# Side-chain changes in a minibinder for a TonB C-terminal domain-containing protein

The target is a TonB C-terminal domain-containing protein from Chondromyces apiculatus.

Target sequence: MVMNNAMTAKDAGSSDRLYSILEVVKSNRDSFRCCFDLYARNNRGAKGRLAFQIKLDPEGKFMEAKIKQDESDITAGEVESCMTDLVKTISWPKSPSGKETLYTHRFDFKPKN

Starting binder: GAEIDRLADELAERISREDLRELVDELEAAVEGKISAQELFDKIQGIGDRMSDRAFKIWVRLRRLLRNRRNVRRLRRRLRAQ

Folding the sequences together gives this model.
Amino acid sequence: MVMNNAMTAKDAGSSDRLYSILEVVKSNRDSFRCCFDLYARNNRGAKGRLAFQIKLDPEGKFMEAKIKQDESDITAGEVESCMTDLVKTISWPKSPSGKETLYTHRFDFKPKN
Amino acid sequence: GAEIDRLADELAERISREDLRELVDELEAAVEGKISAQELFDKIQGIGDRMSDRAFKIWVRLRRLLRNRRNVRRLRRRLRAQ
């Protein structure tokens, strides 16, 4: 018996959506980094993981965003607010499946200075 | 076929051998049903984020061709020959 929860045509379509969102995050990575840099200016030694979760409706409109505290070294509310405001300004692709999108981007911030 | 080989060669020129091995290993697990598409993405997101824009576009195109075991095995064979 084969348990099939693998890459089907339907699963592949889901995967394409995640990569399209990754592409948008990559094109805005300097802006996301800026949120960390602003925090780090007043928080010497700040560094590490930040798992940022974004929820988008089927049209690509913002629903919510948060830092996943259990997966992050950086959990400051001001970083969360900065990144959330950024996400609200970004034009996200529509969901090809017609479903909501739950996406987590895992940053690993190193200090500049 | 031939498109997979070309894109694989182009990608292999632009990312580390270690990252390429990890992409293939996780993709194979996904097509075999061992991990979900979300789990695959979570495991390889860091590699995609580290790619140059050029490499990432190549990877996205290549990945769309790798929706079945036969094509993933073709990719693995191509990369071993290098």
């Amino acid at each position: 018996m084969v348990m099939n929860n693998a890459m089907t045509a339907k699963d592949a379509g889901s995967s394409d959506r995640l990569y399209s969102i990754l592409e948008v995050v990559k094109s805005n990575r300097d802006s996301f980094r800026c949120c960390f840099d602003l925090y780090a200016r007043n928080n010497r030694g700040a560094k590490g993981r930040l798992a940022f979760q974004i929820k988008l409706d089927p049209e690509g409109k913002f629903m919510e965003a948060k830092i996943k505290q259990d997966e992050s070294d950086i959990t400051a509310g001001e970083v969360e607010s900065c990144m959330t405001d950024l996400v609200k300004t970004i034009s996200w692709p529509k969901s090809p499946s017609g479903k909501e999108t739950l996406y987590t981007h895992r940053f690993d911030f190193k200090p500049k200075n | 076929g031939a498109e997979i080989d070309r894109l694989a060669d182009e990608l292999a020129e632009r990312i580390s051998r270690e990252d390429l091995r990890e992409l293939v290993d996780e993709l194979e697990a996904a097509v075999e049903g061992k991990i979900s598409a979300q789990e695959l993405f979570d495991k390889i997101q860091g590699i995609g984020d580290r790619m140059s824009d050029r490499a990432f576009k190549i990877w996205v195109r290549l990945r769309r061709l790798l929706r079945n075991r036969r094509n993933v095995r073709r990719l693995r064979r191509r990369l071993r020959a290098q």

All structures and outcomes here are computed predictions, and none has been checked by experiment.

## Helix 3 and its surroundings

Step 1 changes binder alanine 30 to valine and alanine 37 to glutamine. The starting design, our first reference, has no reliable placement on the target, so neither alanine has assignable contacts. The variant probably ranks lower. It cannot be placed either, leaving no structural explanation, and both changes are dropped.

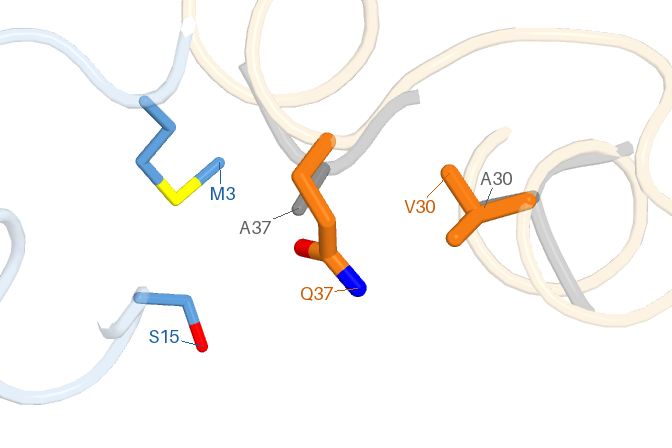
Alanine 30 to valine and alanine 37 to glutamine near target Met3 and Ser15, with the old binder overlaid on the new pose, old side chains gray, new ones orange and target residues blue. These views use one predicted model apiece and draw its polar contacts as dashes; the discussion ignores those that don't recur across predictions.

Step 2 changes lysine 43 to arginine and aspartate 49 to threonine in helix 3 of the same unplaced binder. Predicted binding is far stronger, and this becomes the reference. A defined pose emerges, with Thr49 against target His105 and its backbone hydrogen-bonded to target Lys26. Arg43 has no consistent partner. Threonine may suit the histidine ring better than a carboxylate does, but neither change is tested alone.

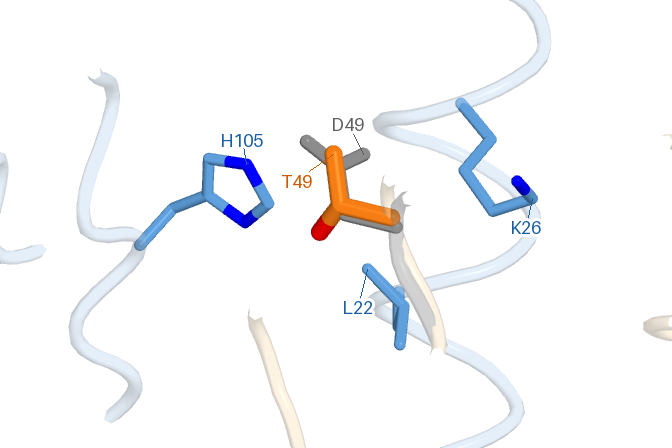
Aspartate 49 to threonine, with target Leu22, Lys26 and His105.

Step 3 changes glutamine 38 to glutamate and glycine 48 to leucine. The glutamine grazes target Leu18, and the glycine offers only a backbone hydrogen bond to target Lys26. The pair is predicted to stabilize the complex and is carried forward. Glu38 rests against Leu18, while Leu48 keeps the backbone bond and reaches target Tyr19 and Leu22, plausibly burying more hydrophobic surface. Binder Trp59 gains a hydrogen bond to Tyr19, although binder Ile44 and Arg67 lose contacts.

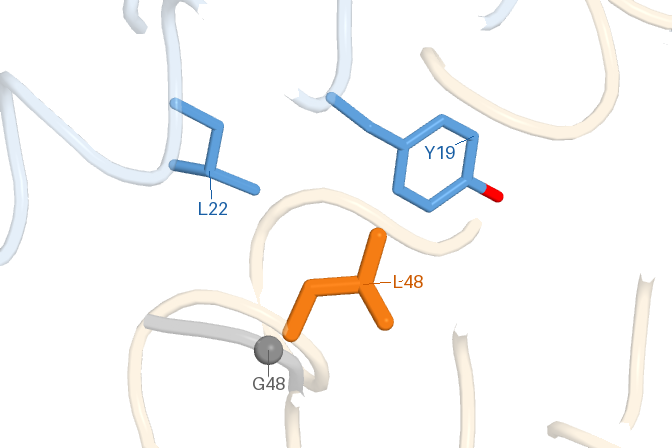
Glycine 48 to leucine, with target Tyr19 and Leu22.

Step 4 changes leucine 27 to valine and phenylalanine 41 to asparagine. The leucine brushes target Met7; the phenylalanine sits among target Leu18, Tyr19, Leu22 and Tyr103. Predicted binding is far weaker, so the reference stands. No reliable pose remains, perhaps because a small polar amide cannot fill that hydrophobic site.

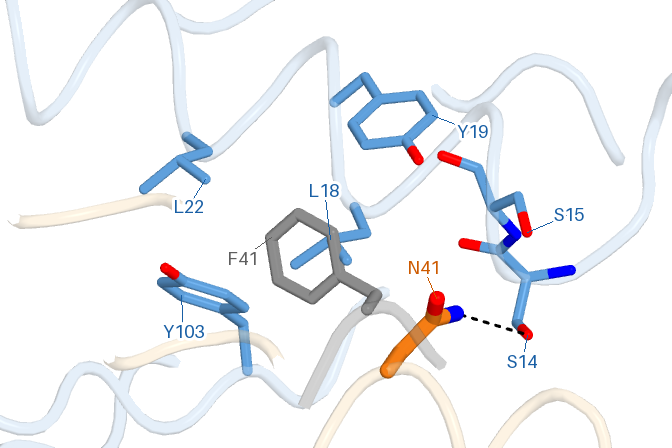
Phenylalanine 41 to asparagine, with target Ser14, Ser15, Leu18, Tyr19, Leu22 and Tyr103.

## Along the target's N-terminal region

Step 5 changes leucine 66 to phenylalanine and arginine 69 to leucine, where the old residues skim target Met7 and Asn5, respectively. The ranking hardly moves, and neither change is kept. Phe66 still only skims Met7 and Leu69 finds no lasting partner, suggesting that the added hydrophobic surface goes unused.

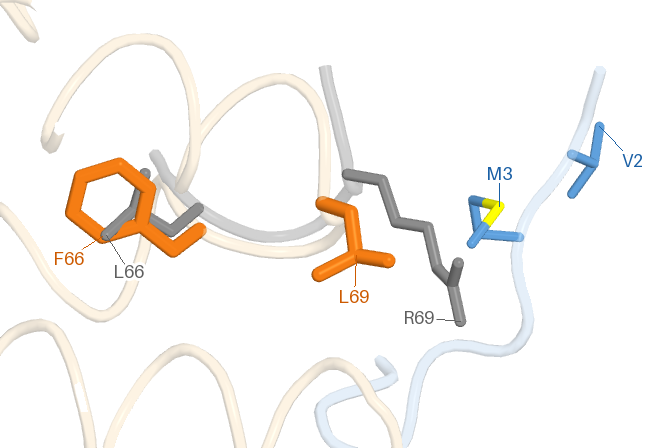
Leucine 66 to phenylalanine and arginine 69 to leucine, with target Val2 and Met3.

Step 6 changes leucine 40 to glycine and arginine 63 to tyrosine. The leucine just reaches target Met7. The arginine, in helix 4, hydrogen-bonds to the target's Ala12 backbone and Ser15, forms a salt bridge with its Asp16 and leans on its Tyr19. This design is predicted to bind more tightly and becomes the reference. Gly40 has no persistent contact, while Tyr63 lies against Ser15 and Tyr19 and hydrogen-bonds to the backbone and side chain of Asp16. Binder Arg67 gains a backbone bond to target Met7, and binder Glu38 bonds to target Ser14 while approaching the like charge of target Asp11. A ring with a hydroxyl may suit this partly polar surface, though the glycine could also contribute.

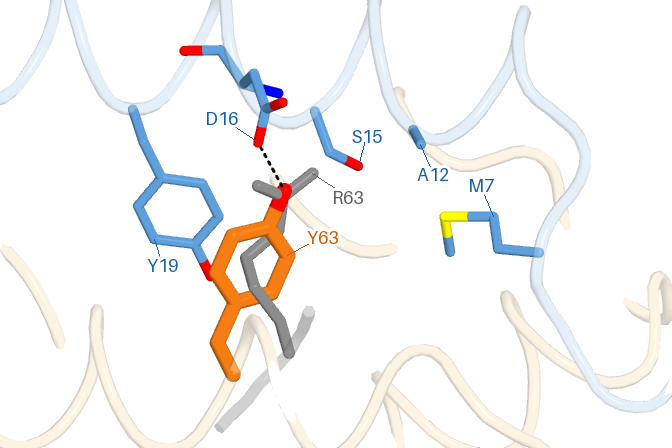
Arginine 63 to tyrosine, with target Met7, Ala12, Ser15, Asp16 and Tyr19.

Step 7 changes glutamate 38 to arginine and arginine 69 to tyrosine. The glutamate lies by target Asp11, Ser14 and Leu18, and Arg69 rests on target Asn5, pairing backbone to backbone. Predicted binding is essentially unchanged, and the reference stays. Arg38 keeps Leu18 and bonds to the backbone of target Leu102; Tyr69 keeps Asn5 and adds target Met3, while binder Asn68 loses Asn5. These exchanges may simply balance.

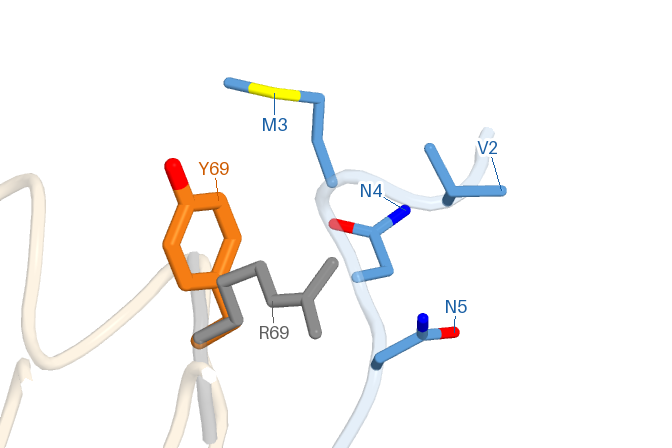
Arginine 69 to tyrosine, with target Val2, Met3, Asn4 and Asn5.

## The hydrophobic patch and its rim

Step 8 changes alanine 30 to arginine and phenylalanine 41 to tyrosine. The alanine lightly touches target Met7, and the phenylalanine occupies the patch between the target helix and target Tyr103. The variant ranks far lower and is discarded. Yet Arg30 contacts Met7 and hydrogen-bonds to target Ser15 and the target's Asp11 backbone, while Tyr41 retains the packing and bonds to Tyr103. Binder Ala37 loses Asp11 and binder Glu38 loses target Ser14, so the added bulk may disturb the fit; burying a hydroxyl could also be costly.

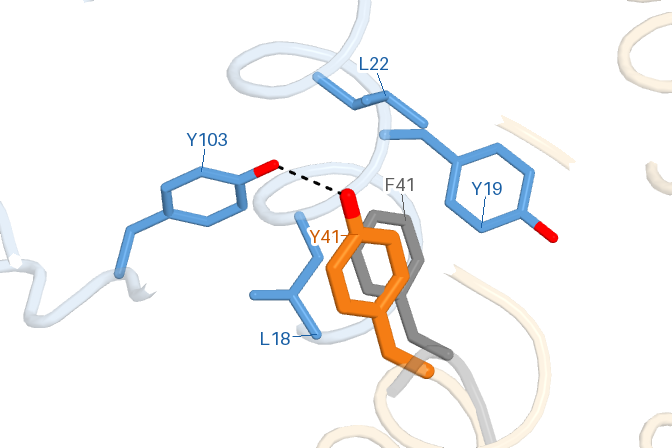
Phenylalanine 41 to tyrosine, with target Leu18, Tyr19, Leu22 and Tyr103.

Step 9 changes alanine 30 to glycine and arginine 70 to glycine, removing side chains that graze target Met7 and Asn5, respectively. The design ranks about level with the reference, which is retained. Gly30 brushes target Asp11 and Gly70 has no regular partner, suggesting that neither old side chain contributes much.

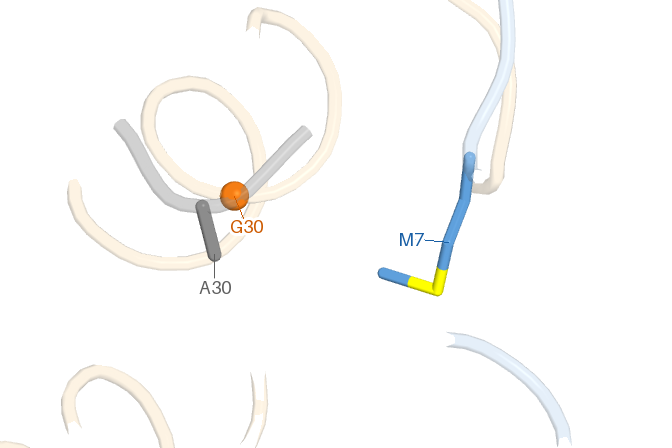
Alanine 30 to glycine, with target Met7.

Step 10 changes aspartate 42 to lysine and leucine 48 to valine. The aspartate forms a salt bridge with target Arg106; the leucine covers target Tyr19 and Leu22 and bonds through its backbone to target Lys26. Together they are predicted to weaken binding greatly and are dropped. Lys42 now puts a positive charge beside Arg106, and Val48 keeps the packing but loses the Lys26 bond. Binder Gln45 also loses contacts with the target strand. Charge repulsion and valine's poorer fit in a helix are both plausible causes.

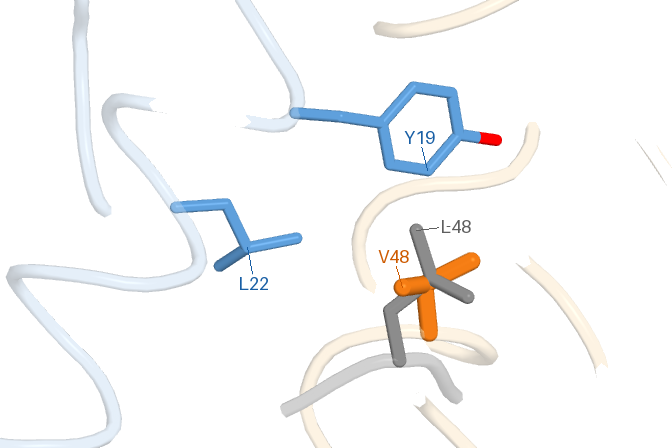
Leucine 48 to valine, with target Tyr19 and Leu22.

## Helices 3 and 4 against the target helix

Step 11 changes leucine 48 to aspartate and arginine 67 to histidine. The leucine lies on target Tyr19 and Leu22. In this reference, the arginine contacts target Met7 and Ala12, bonds to their backbones and forms a salt bridge with target Asp16. The variant is predicted to bind far more weakly and is set aside. It has no dependable pose, plausibly because a charge meets hydrophobic surface while histidine lacks arginine's reach.

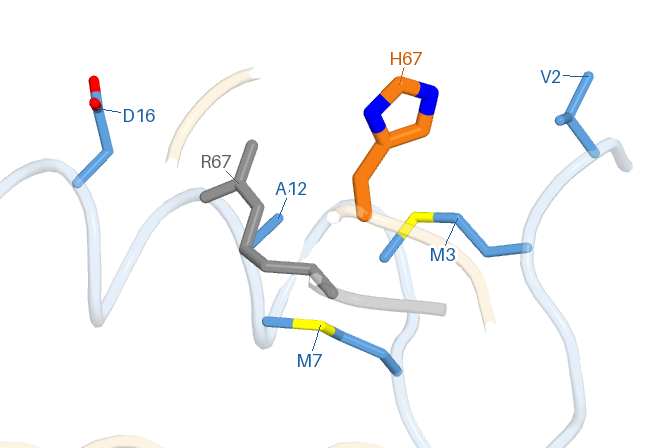
Arginine 67 to histidine, with target Val2, Met3, Met7, Ala12 and Asp16.

Step 12 changes phenylalanine 56 to leucine and arginine 67 to isoleucine. The phenylalanine spans target Tyr19, Leu22, Glu23 and Lys26, and the arginine links target Met7, Ala12 and Asp16. Predicted binding is weaker, so the reference holds. Leu56 keeps the same neighbors, but Ile67 only touches Ala12. Binder Arg64 takes up the Asp16 salt bridge, while binder Asp53 loses its bridge to target Arg29. The lost polar links may matter, as may the smaller side chain at 56.

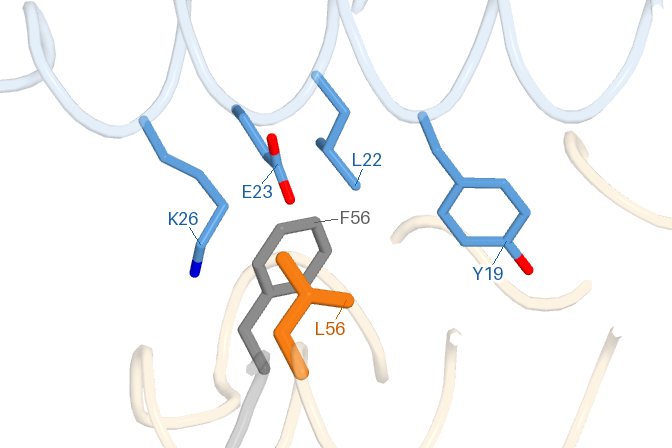
Phenylalanine 56 to leucine, with target Tyr19, Leu22, Glu23 and Lys26.

Step 13 changes glutamate 38 to glutamine and tyrosine 63 to arginine, restoring the starting residues. The glutamate touches target Ser14 and Leu18, and the tyrosine engages target Ser15, Asp16 and Tyr19. The pair is predicted to destabilize the complex severely and is not kept. Gln38 retains only Leu18, Arg63 still reaches the tyrosine's partners, and the pose shifts, costing contacts at binder Ala37, Thr49 and Arg67. The rigid ring may position the binder better than arginine does, despite the latter's salt bridge to Asp16.

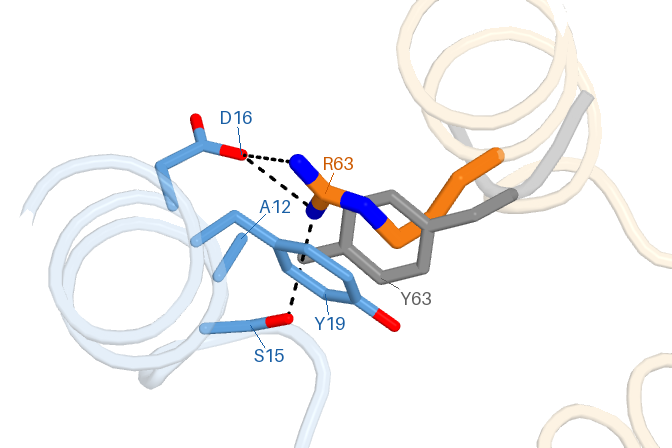
Tyrosine 63 to arginine, with target Ala12, Ser15, Asp16 and Tyr19.

Step 14 changes phenylalanine 41 to methionine and arginine 67 to lysine. The phenylalanine bridges the target helix and target Tyr103, while the arginine holds target Met7, Ala12 and Asp16. This design ranks far lower and is rejected. Met41 keeps the helix contacts but misses Tyr103, and Lys67 keeps Met7 and Asp16 but misses Ala12. Preserving hydrophobicity and charge apparently does not make up for altered shape.

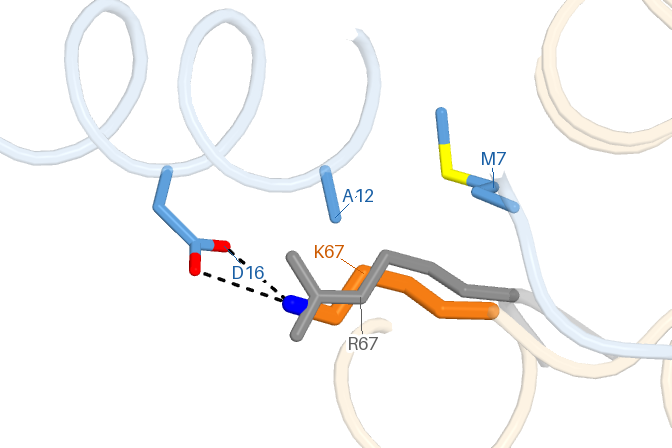
Arginine 67 to lysine, with target Met7, Ala12 and Asp16.

Step 15 changes alanine 37 to serine and arginine 43 to lysine. The alanine sits against target Asp11; the arginine has no consistent target partner. Predicted binding is much weaker, and the reference remains. The variant cannot be placed reliably, which the contacts do not readily explain. Lys43 also occurs in the unplaced starting design, so an indirect role for Arg43 is possible.

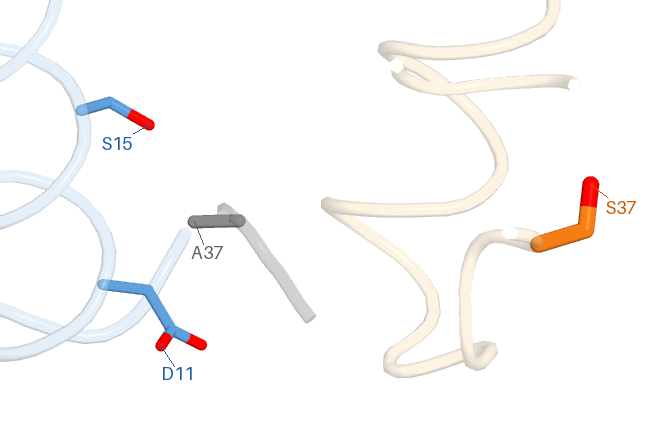
Alanine 37 to serine near target Asp11 and Ser15, with the variant overlaid on the earlier design's pose.

Step 16 changes tryptophan 59 to valine and arginine 67 to histidine. The tryptophan lies against target Tyr19 and hydrogen-bonds to it, and the arginine engages target Met7, Ala12 and Asp16. The variant is predicted to bind much more weakly and is dropped. Val59 scarcely reaches Tyr19, and His67 makes no sustained contact. Both seem too short, and a new salt bridge from binder Arg64 to Asp16 apparently cannot compensate.

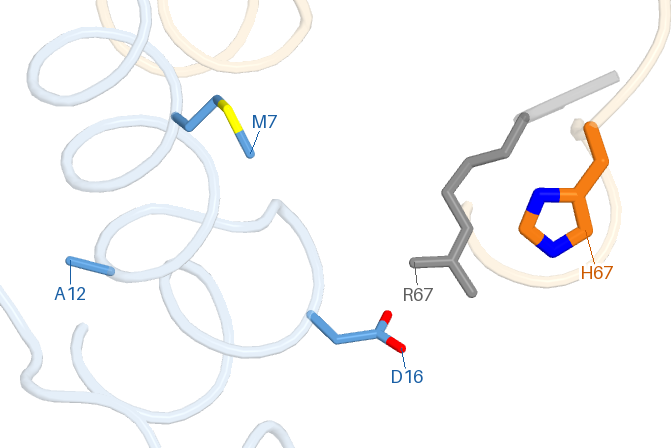
Arginine 67 to histidine, with target Met7, Ala12 and Asp16.

Step 17 changes glutamate 38 to threonine and phenylalanine 41 to tyrosine. The glutamate touches target Ser14 and Leu18, next to the phenylalanine in the hydrophobic patch. The design ranks lower and is not adopted. Thr38 keeps only Leu18, Tyr41 again adds a hydrogen bond to target Tyr103, and binder Gln45 loses its bond to target His105. Both Tyr41 variants rank lower, suggesting that the hydroxyl is unwelcome, though neither isolates it.

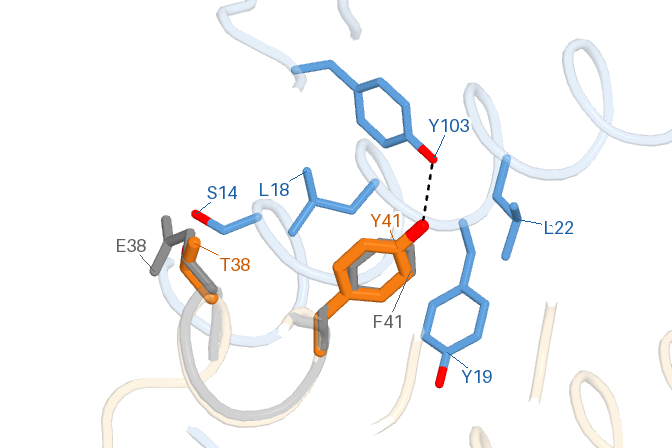
Phenylalanine 41 to tyrosine and glutamate 38 to threonine, with target Ser14, Leu18, Tyr19, Leu22 and Tyr103.

## The whole interface

The best design comes from step 6 and is predicted to bind far more tightly than the start, with a confidently modelled interface. It carries Glu38, Gly40, Arg43, Leu48, Thr49 and Tyr63.

Final binder: GAEIDRLADELAERISREDLRELVDELEAAVEGKISAEEGFDRIQGILTRMSDRAFKIWVRLYRLLRNRRNVRRLRRRLRAQ

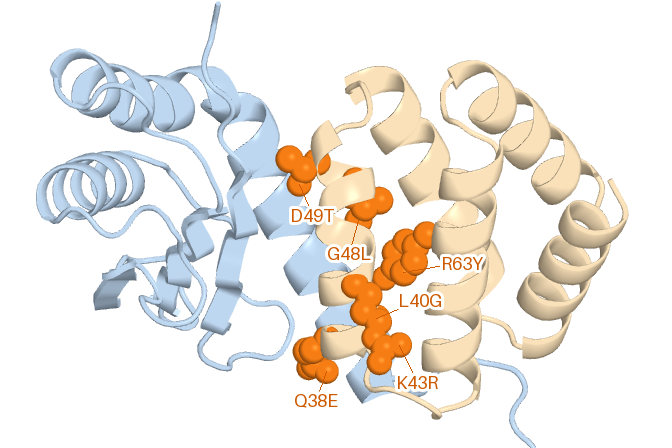
The final complex, with the target pale blue, the binder pale orange and side chains that differ from the start as orange spheres.

Because every step pairs two changes, preferences at single positions are inferences. The predictions favor covering target Leu18, Tyr19, Leu22 and Tyr103 with large hydrophobic binder residues: phenylalanine at 41, leucine at 48, and aromatic rings at 56 and 59. Around that core, they favor tyrosine at 63 and arginine at 67 facing target Asp16, an acid at 42 facing target Arg106, and threonine at 49 against target His105. They also support keeping binder Ala37 and Arg43, for less clear reasons, while positions 66, 69 and 70 appear tolerant.

The predictions disfavor polar or charged groups in the core, a positive charge beside target Arg106, and shorter replacements at binder positions 59 and 67. On this target, they appear to reward preserving the overall fit more than adding hydrogen bonds.